The starting design was a 121-residue nanobody (VHH) modelled against the sulfurtransferase TusD from insect endosymbionts. Residues are numbered sequentially along each chain, without an antibody numbering scheme.

Target sequence: MILNYCMMVNSPAYGKQQTKTALQFAKTLLKCNHHINTIFFYQDGVTNANCLHTSASDEINIVLAWCQLAQKFKIKLNICVSASIRRGIINTEQTKLFNIKNTSSGNIQPDFNLVGLGSFAQELFICNRFIQF

Starting nanobody sequence: EVQLVESGGGLVQPGGSLRLSCAASGRVLYFYRFGWFRQAPGKGRELVASIRDDQYNIYYPDSVEGRFTISRDNAKRMVYLQMNSLRAEDTAVYYCAAVALISSNYYSGYWGQGTQVTVSS

Predicted starting complex, target first:
Amino acid sequence: MILNYCMMVNSPAYGKQQTKTALQFAKTLLKCNHHINTIFFYQDGVTNANCLHTSASDEINIVLAWCQLAQKFKIKLNICVSASIRRGIINTEQTKLFNIKNTSSGNIQPDFNLVGLGSFAQELFICNRFIQF
Amino acid sequence: EVQLVESGGGLVQPGGSLRLSCAASGRVLYFYRFGWFRQAPGKGRELVASIRDDQYNIYYPDSVEGRFTISRDNAKRMVYLQMNSLRAEDTAVYYCAAVALISSNYYSGYWGQGTQVTVSS
């Protein structure tokens, strides 16, 4: 039987340990030859998609770490559209829609996809296993 | 073992109404989300309503918004779908689905067997 793992990350990219724990869990799961279909970023978790984060030279770049995993293992990285807007994480179309000045293309790391509640809810029902951080 | 059992399907004329029910049973910590999906012949399953355990986080796609209403009774472990102003394109098998907390931070999904809804004159 083939099982689909999904993860939900509610914790911000920086400032809390839960996101580092989620990243380590994902790496361990993949090292053990399990599959992760989708990682959903909700609430403060949407800050994991902000390409404008900078890190100290001795810190892990969490945003890049997610992207590297997703590229290597073909994992969908989905962010909640409403949580993203409320936290200033937007794409090019949204800069135009909201008439936001002083930005040309928004700040979403290209590997992340904006999704609405419908797509988010549908993926939760399809997943065999769902782990929340 | 978790079971989801749908009821209330049947034949109805265009413009009519039906109310679907889903009874959930089995050992879980709680049912985090319920949803109703539908599947027309030759089509994929489509989510038509979703409701969280708080009973306020509800989703409907545009195709049914204003016509369908989902509700749940947490004490009875029941979920309902009130379908009004039914159209021929609503004809499908309707499935109850759930996401339940099993332990700590681990959730699992479950599906019912489906109930047929046919909208025809």

The nanobody sat across a helix and the strand that follows it. On the helix, target F125 was surrounded by binder R33 (CDR1), A97 and V99 (CDR3), and framework residues F37, L47 and W111, while Y59 (CDR2) lay against target L117 and G118. Along the strand, CDR3 residues N105 and Y107 formed backbone hydrogen bonds with target Q132 and F130, and Y106 rested on target R129 and I131.

All structures and binding outcomes described here were computed, and none was measured. Each mutant was built on and compared with the best design so far, called the template. Substitutions always refer to the nanobody.

Once Y107L was made in CDR3, the binder was predicted to grip the target far more loosely than the template did. The tyrosine had lain against target F130 while pairing with its backbone. The mutant could not be placed reliably, so its contacts are unknown. Leucine can make the same backbone bond, which suggests that the broad aromatic side chain helped hold this stretch in position.

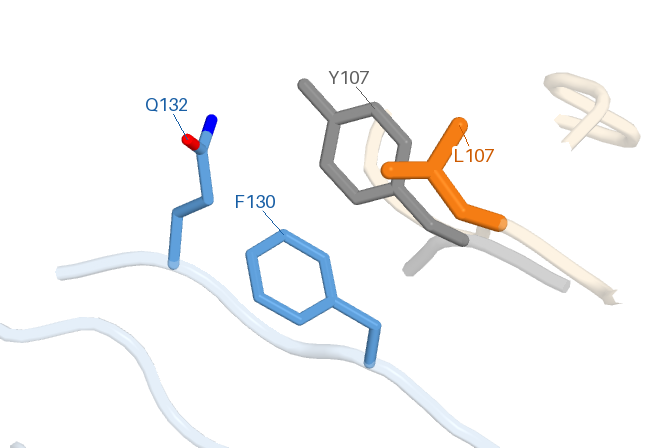
Y107L beside target F130 and Q132, with the old side chain in gray, the new one in orange and target residues in blue. Throughout, dashed lines are the polar contacts of just the one model drawn; the discussion ignores those that don't recur across predictions.

Relative to the template, N105I made the predicted interaction weaker. Isoleucine kept the backbone pairing with target Q132 and added nonpolar contact with I131 and F133, but lost the further hydrogen bond that asparagine had made to the Q132 backbone. The added packing apparently did not compensate for that polar link.

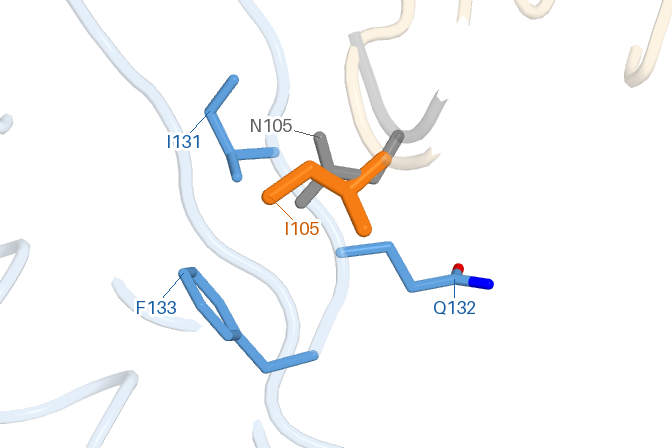
N105I with target I131, Q132 and F133.

Y106D was expected to leave the binder holding the target much less tightly. The tyrosine had covered target R129 and I131, and no dependable pose emerged for the mutant. Although a negative charge might seem to suit a neighboring arginine, aspartate may have been too short either to replace the ring's packing or to pair well with R129.

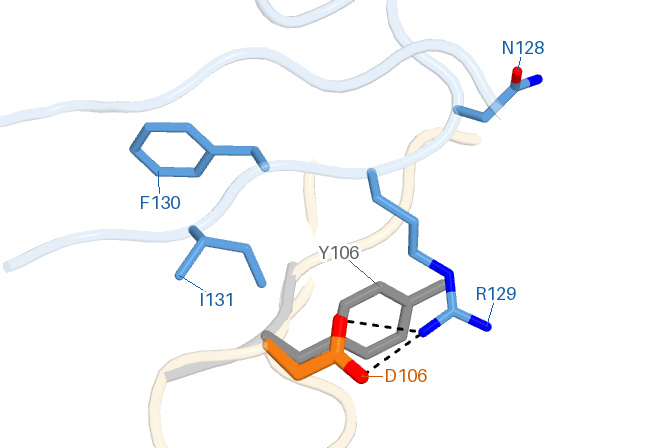
Y106D alongside target N128, R129, F130 and I131.

Swapped into the template together, G35P, A97Y and G109V severely impaired predicted binding. Binder A97 had been in contact with target F125, G35 had grazed the same ring, and G109 had only brushed C127 and N128. The mutant's placement was uncertain. All three substitutions added bulk at the interface, and proline also restricts the backbone, so crowding was plausible, but no single substitution could be blamed.

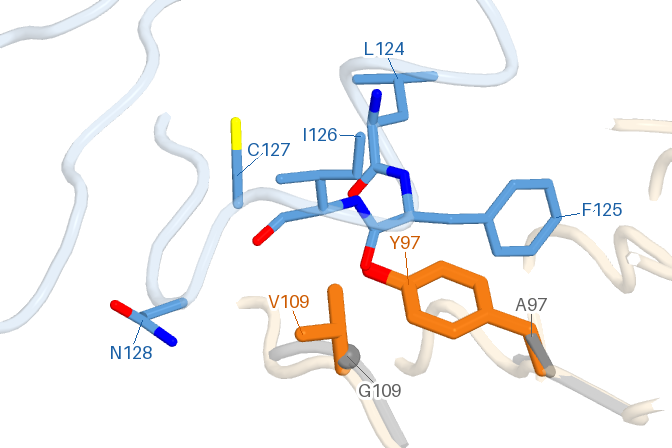
A97Y and G109V, laid onto the template's pose, with target L124, F125, I126, C127 and N128.

The Y106E mutant's computed affinity stayed about level with that of the template. Glutamate preserved the contacts with target R129 and I131 and formed a salt bridge with R129, which binder I102 and S108 also engaged. Being one methylene longer than aspartate, it presumably had the reach to offset the loss of the ring. With no clear gain, the template kept Y106.

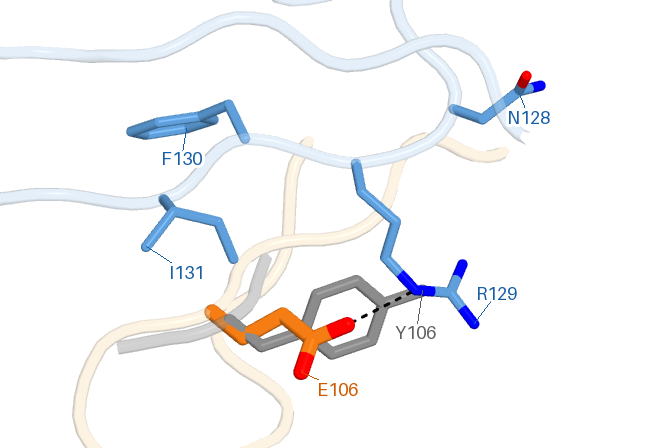
Y106E alongside target N128, R129, F130 and I131.

With G109T in place, the binder was predicted to grip the target more tightly than the template did. Where glycine had only skimmed the loop between the target's helix and strand, threonine hydrogen-bonded to the backbone of L124 and C127, paired backbone to backbone with N128 and touched F125. Binder Y32 also gained contact with target L124. A small hydroxyl-bearing side chain seems well suited to the backbone groups exposed at the end of a helix. G109T was carried forward.

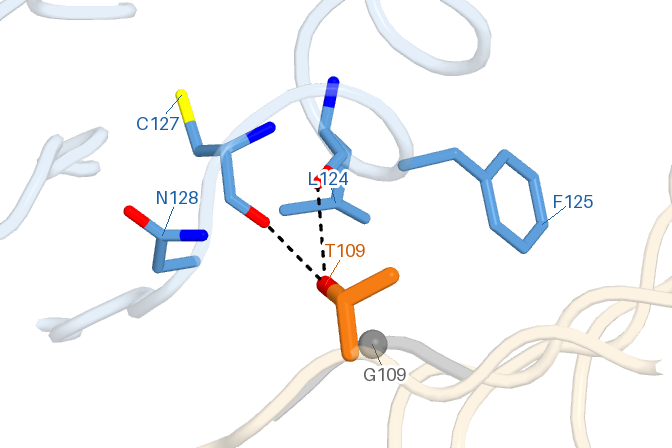
G109T with target L124, F125, C127 and N128.

Compared with this new template, S108A strengthened the modelled interaction. The serine's hydrogen bond to target R129 gave way to simple packing by alanine. Nearby, binder Y106 gained a hydrogen bond and close contact with target Y5, and N105 came to rest against I131. The serine bond was evidently dispensable, and removing it may have let CDR3 settle better along the strand. S108A was added to the template.

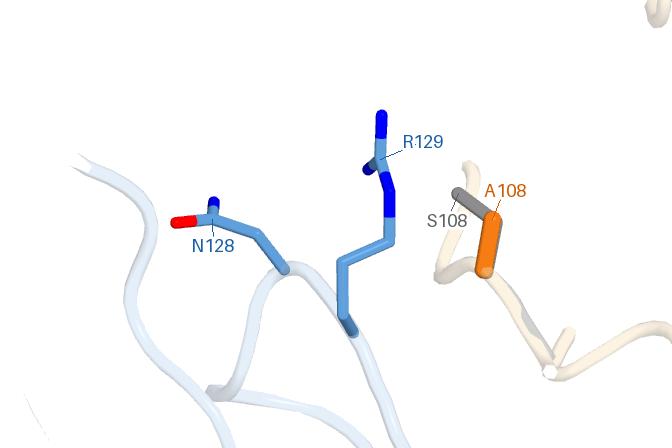
S108A next to target N128 and R129.

The combination of N57T, N105G and Y106E was predicted to leave the binder much less tightly bound. Position 57 in CDR2 had no lasting target contact before or after. Glycine at 105 kept the backbone pairing with target Q132 but lost the additional hydrogen bond and the contact with I131. Glutamate at 106 again bridged to R129 and touched I131, but gave up the tyrosine's links to Y5. A new contact between binder S50 and target F125 did not make up the difference. Y106E had been neutral before the Y5 contact existed, so it may have cost more here, but the substitutions were not separated.

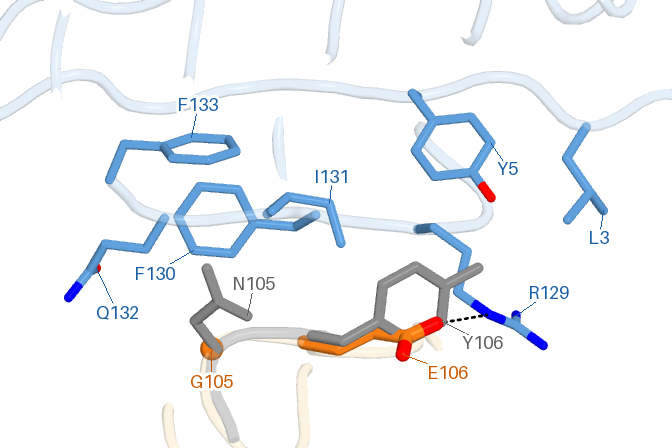
Y106E and N105G with target L3, Y5 and the stretch from R129 to F133.

Introduced into the template, F34M did not appreciably alter predicted binding. Both phenylalanine and methionine made only glancing contact with target F125. This CDR1 position usually points into the nanobody's core, where one hydrophobic residue can often replace another. The substitution was not adopted from this mutant.

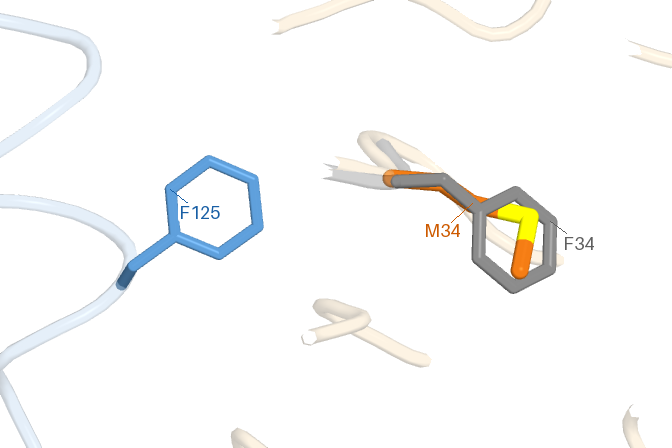
F34M near target F125.

The G35N mutant's predicted affinity sank far below that of the template. Glycine had sat just within reach of target F125, and with asparagine the complex could not be modelled with confidence. The absence of a side chain at 35 probably left room for the F125 ring, which would also fit the result for the earlier mutant containing G35P.

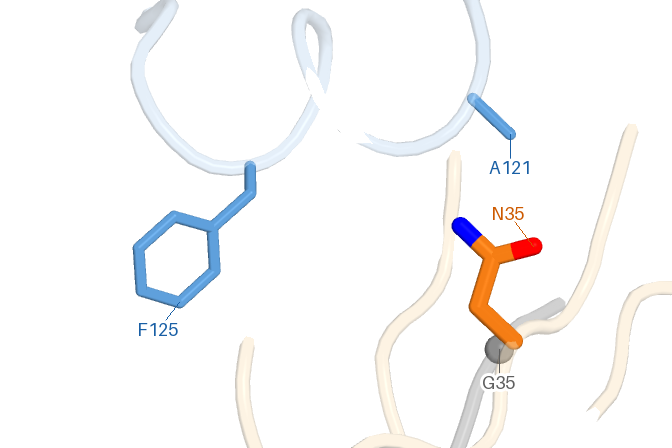
G35N near target A121 and F125.

Once V28T was made, the binder was expected to hold the target about as tightly as the template did. Neither residue at this CDR1 position made a persistent target contact. The hydrogen bond from binder T109 to the backbone of target L124 disappeared, without evident cost. The template kept V28.

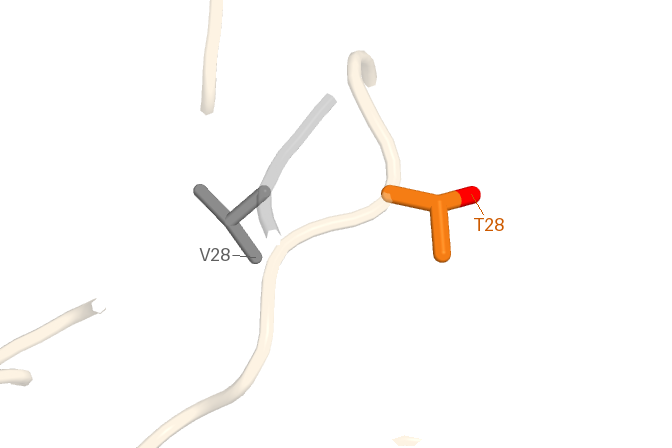
V28T, with the template laid onto the mutant's pose and no target residue close enough to be drawn.

Relative to the template, L29S, R33G and F34M together made the predicted interaction stronger. Position 29 remained away from the target, and position 34 remained marginal to F125. Binder R33 had lain against target L124 and F125, whereas glycine only grazed F125. Around it, binder Y32 gained contact with target F120, S50 with F125 and V99 with F130, while L47 lost its contact with F125. Removing a long, charged side chain may have let this hydrophobic surface seat more closely. F34M alone had been neutral, but the gain could not be assigned to any one substitution, and all three were carried forward.

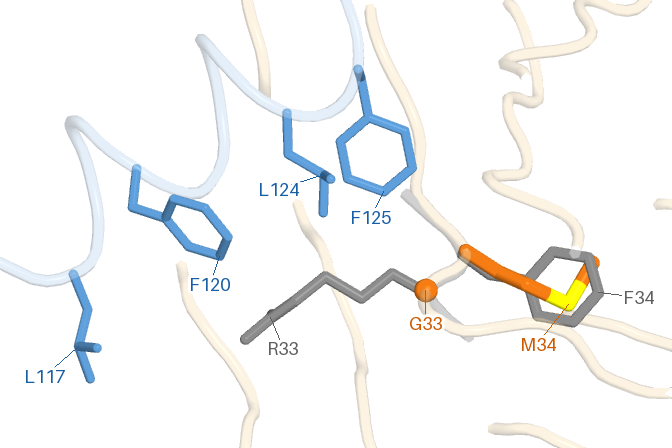
R33G and F34M with target L117, F120, L124 and F125.

I102A was predicted to leave the binder far less tightly attached. The isoleucine had made only slight contact with target R129, and alanine made none that persisted. The larger losses lay elsewhere: binder V99 parted from target F130, and N105 lost both its contact with I131 and its backbone pairing with Q132. I102 therefore probably supported the shape of CDR3. The template was unchanged.

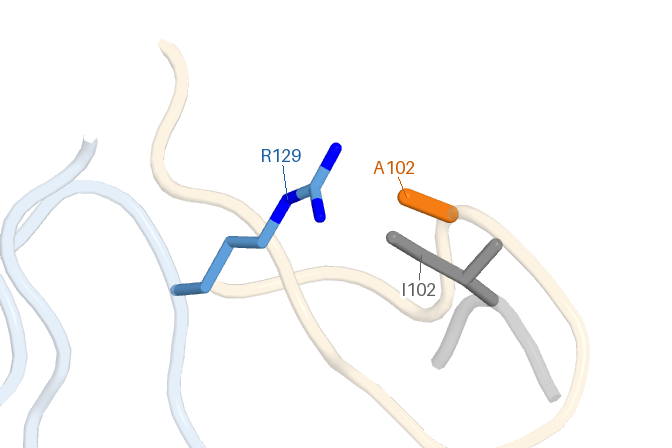
I102A near target R129.

Swapped in together, Y32I, Y59R and N105R sharply impaired modelled binding. Binder Y32 had spanned target F120, L124 and F130, Y59 had covered G118 and A121, and N105 had hydrogen-bonded to Q132. No trustworthy pose was obtained. The mutant removed aromatic rings from largely nonpolar surfaces and put a long, charged residue at the strand edge, and any of these changes could have contributed.

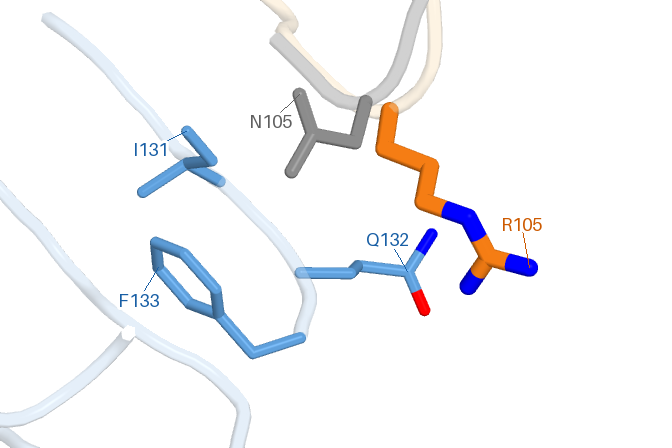
N105R with target I131, Q132 and F133.

The Y59W mutant's expected affinity remained close to that of the template. Tryptophan kept the contact with target G118 but lost the one with A121. Glycine leaves a flat patch on the helix that either ring could presumably cover, and the larger ring brought no benefit. Y59 was retained.

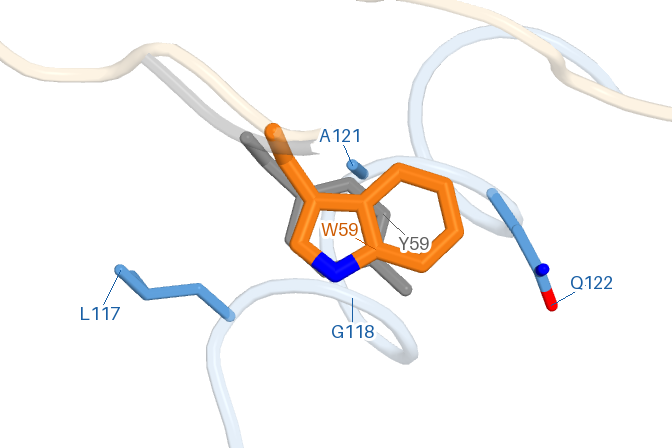
Y59W against target L117, G118, A121 and Q122.

With A98L, the binder was predicted to grip the target much more loosely than the template did. The alanine, at the base of CDR3, had been only marginally in touch with target F125, and the mutant had no reliable placement. These contacts do not explain so large a loss, though leucine may have crowded the loop's base and displaced its neighbors.

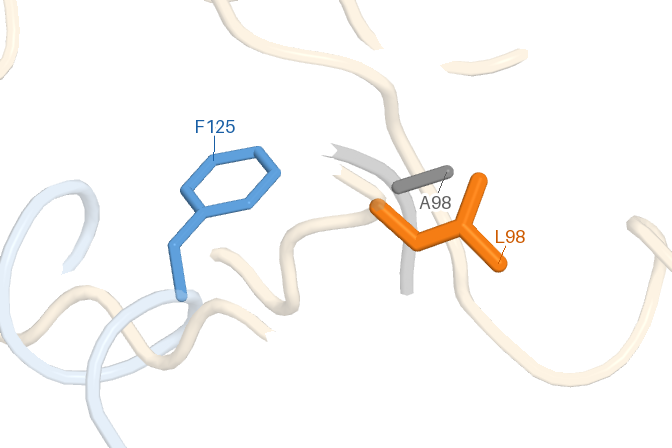
A98L, laid onto the template's pose, near target F125.

Against the same template, N105L made the computed interaction far weaker. Asparagine had rested on target I131 and hydrogen-bonded to Q132, whereas leucine merely brushed F130, I131 and Q132 and lost even the backbone pairing. As with isoleucine, a nonpolar side chain could not reproduce the amide's hydrogen bonding, which probably helped secure this end of the strand.

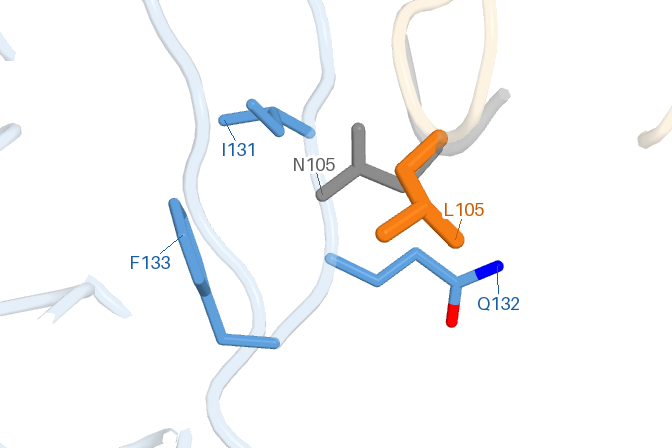
N105L with target I131, Q132 and F133.

The best design overall carried L29S, R33G, F34M, S108A and G109T. It was predicted to bind far better than the starting design, and its interface was modelled with confidence.

Final nanobody sequence: EVQLVESGGGLVQPGGSLRLSCAASGRVSYFYGMGWFRQAPGKGRELVASIRDDQYNIYYPDSVEGRFTISRDNAKRMVYLQMNSLRAEDTAVYYCAAVALISSNYYATYWGQGTQVTVSS

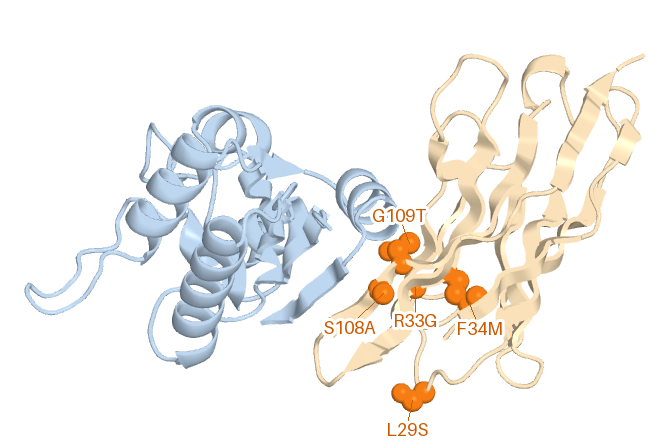
The whole final complex, with the target in pale blue, the binder in pale orange and side chains that differ from the start as orange spheres.

On the target's helix, the predictions favored a roomy, mostly nonpolar pocket for F125, lined by binder F37, S50, A97, V99 and T109. Small residues suited positions 35 and 98, and glycine at 33 was part of a favorable combination. Aromatic rings flanked the pocket, with Y32 over target F120, L124 and F130, and Y59 over G118 and A121, where tryptophan served about equally well. At the helix end, threonine at 109 was preferred to glycine and hydrogen-bonded to the target backbone.

Along the target's strand, the predictions favored a CDR3 that paired with the backbone of N128, F130 and Q132. This was best supported by asparagine at 105, tyrosine at 107 against F130, alanine rather than serine at 108, and isoleucine at 102 as a likely brace. Position 106 needed enough reach to cover target R129 and I131: glutamate matched tyrosine in the starting design, but only tyrosine was seen to engage Y5. The changes to avoid were added bulk at 35 or 98, branched nonpolar residues at 105, aspartate at 106, loss of the ring at 107 and truncation at 102.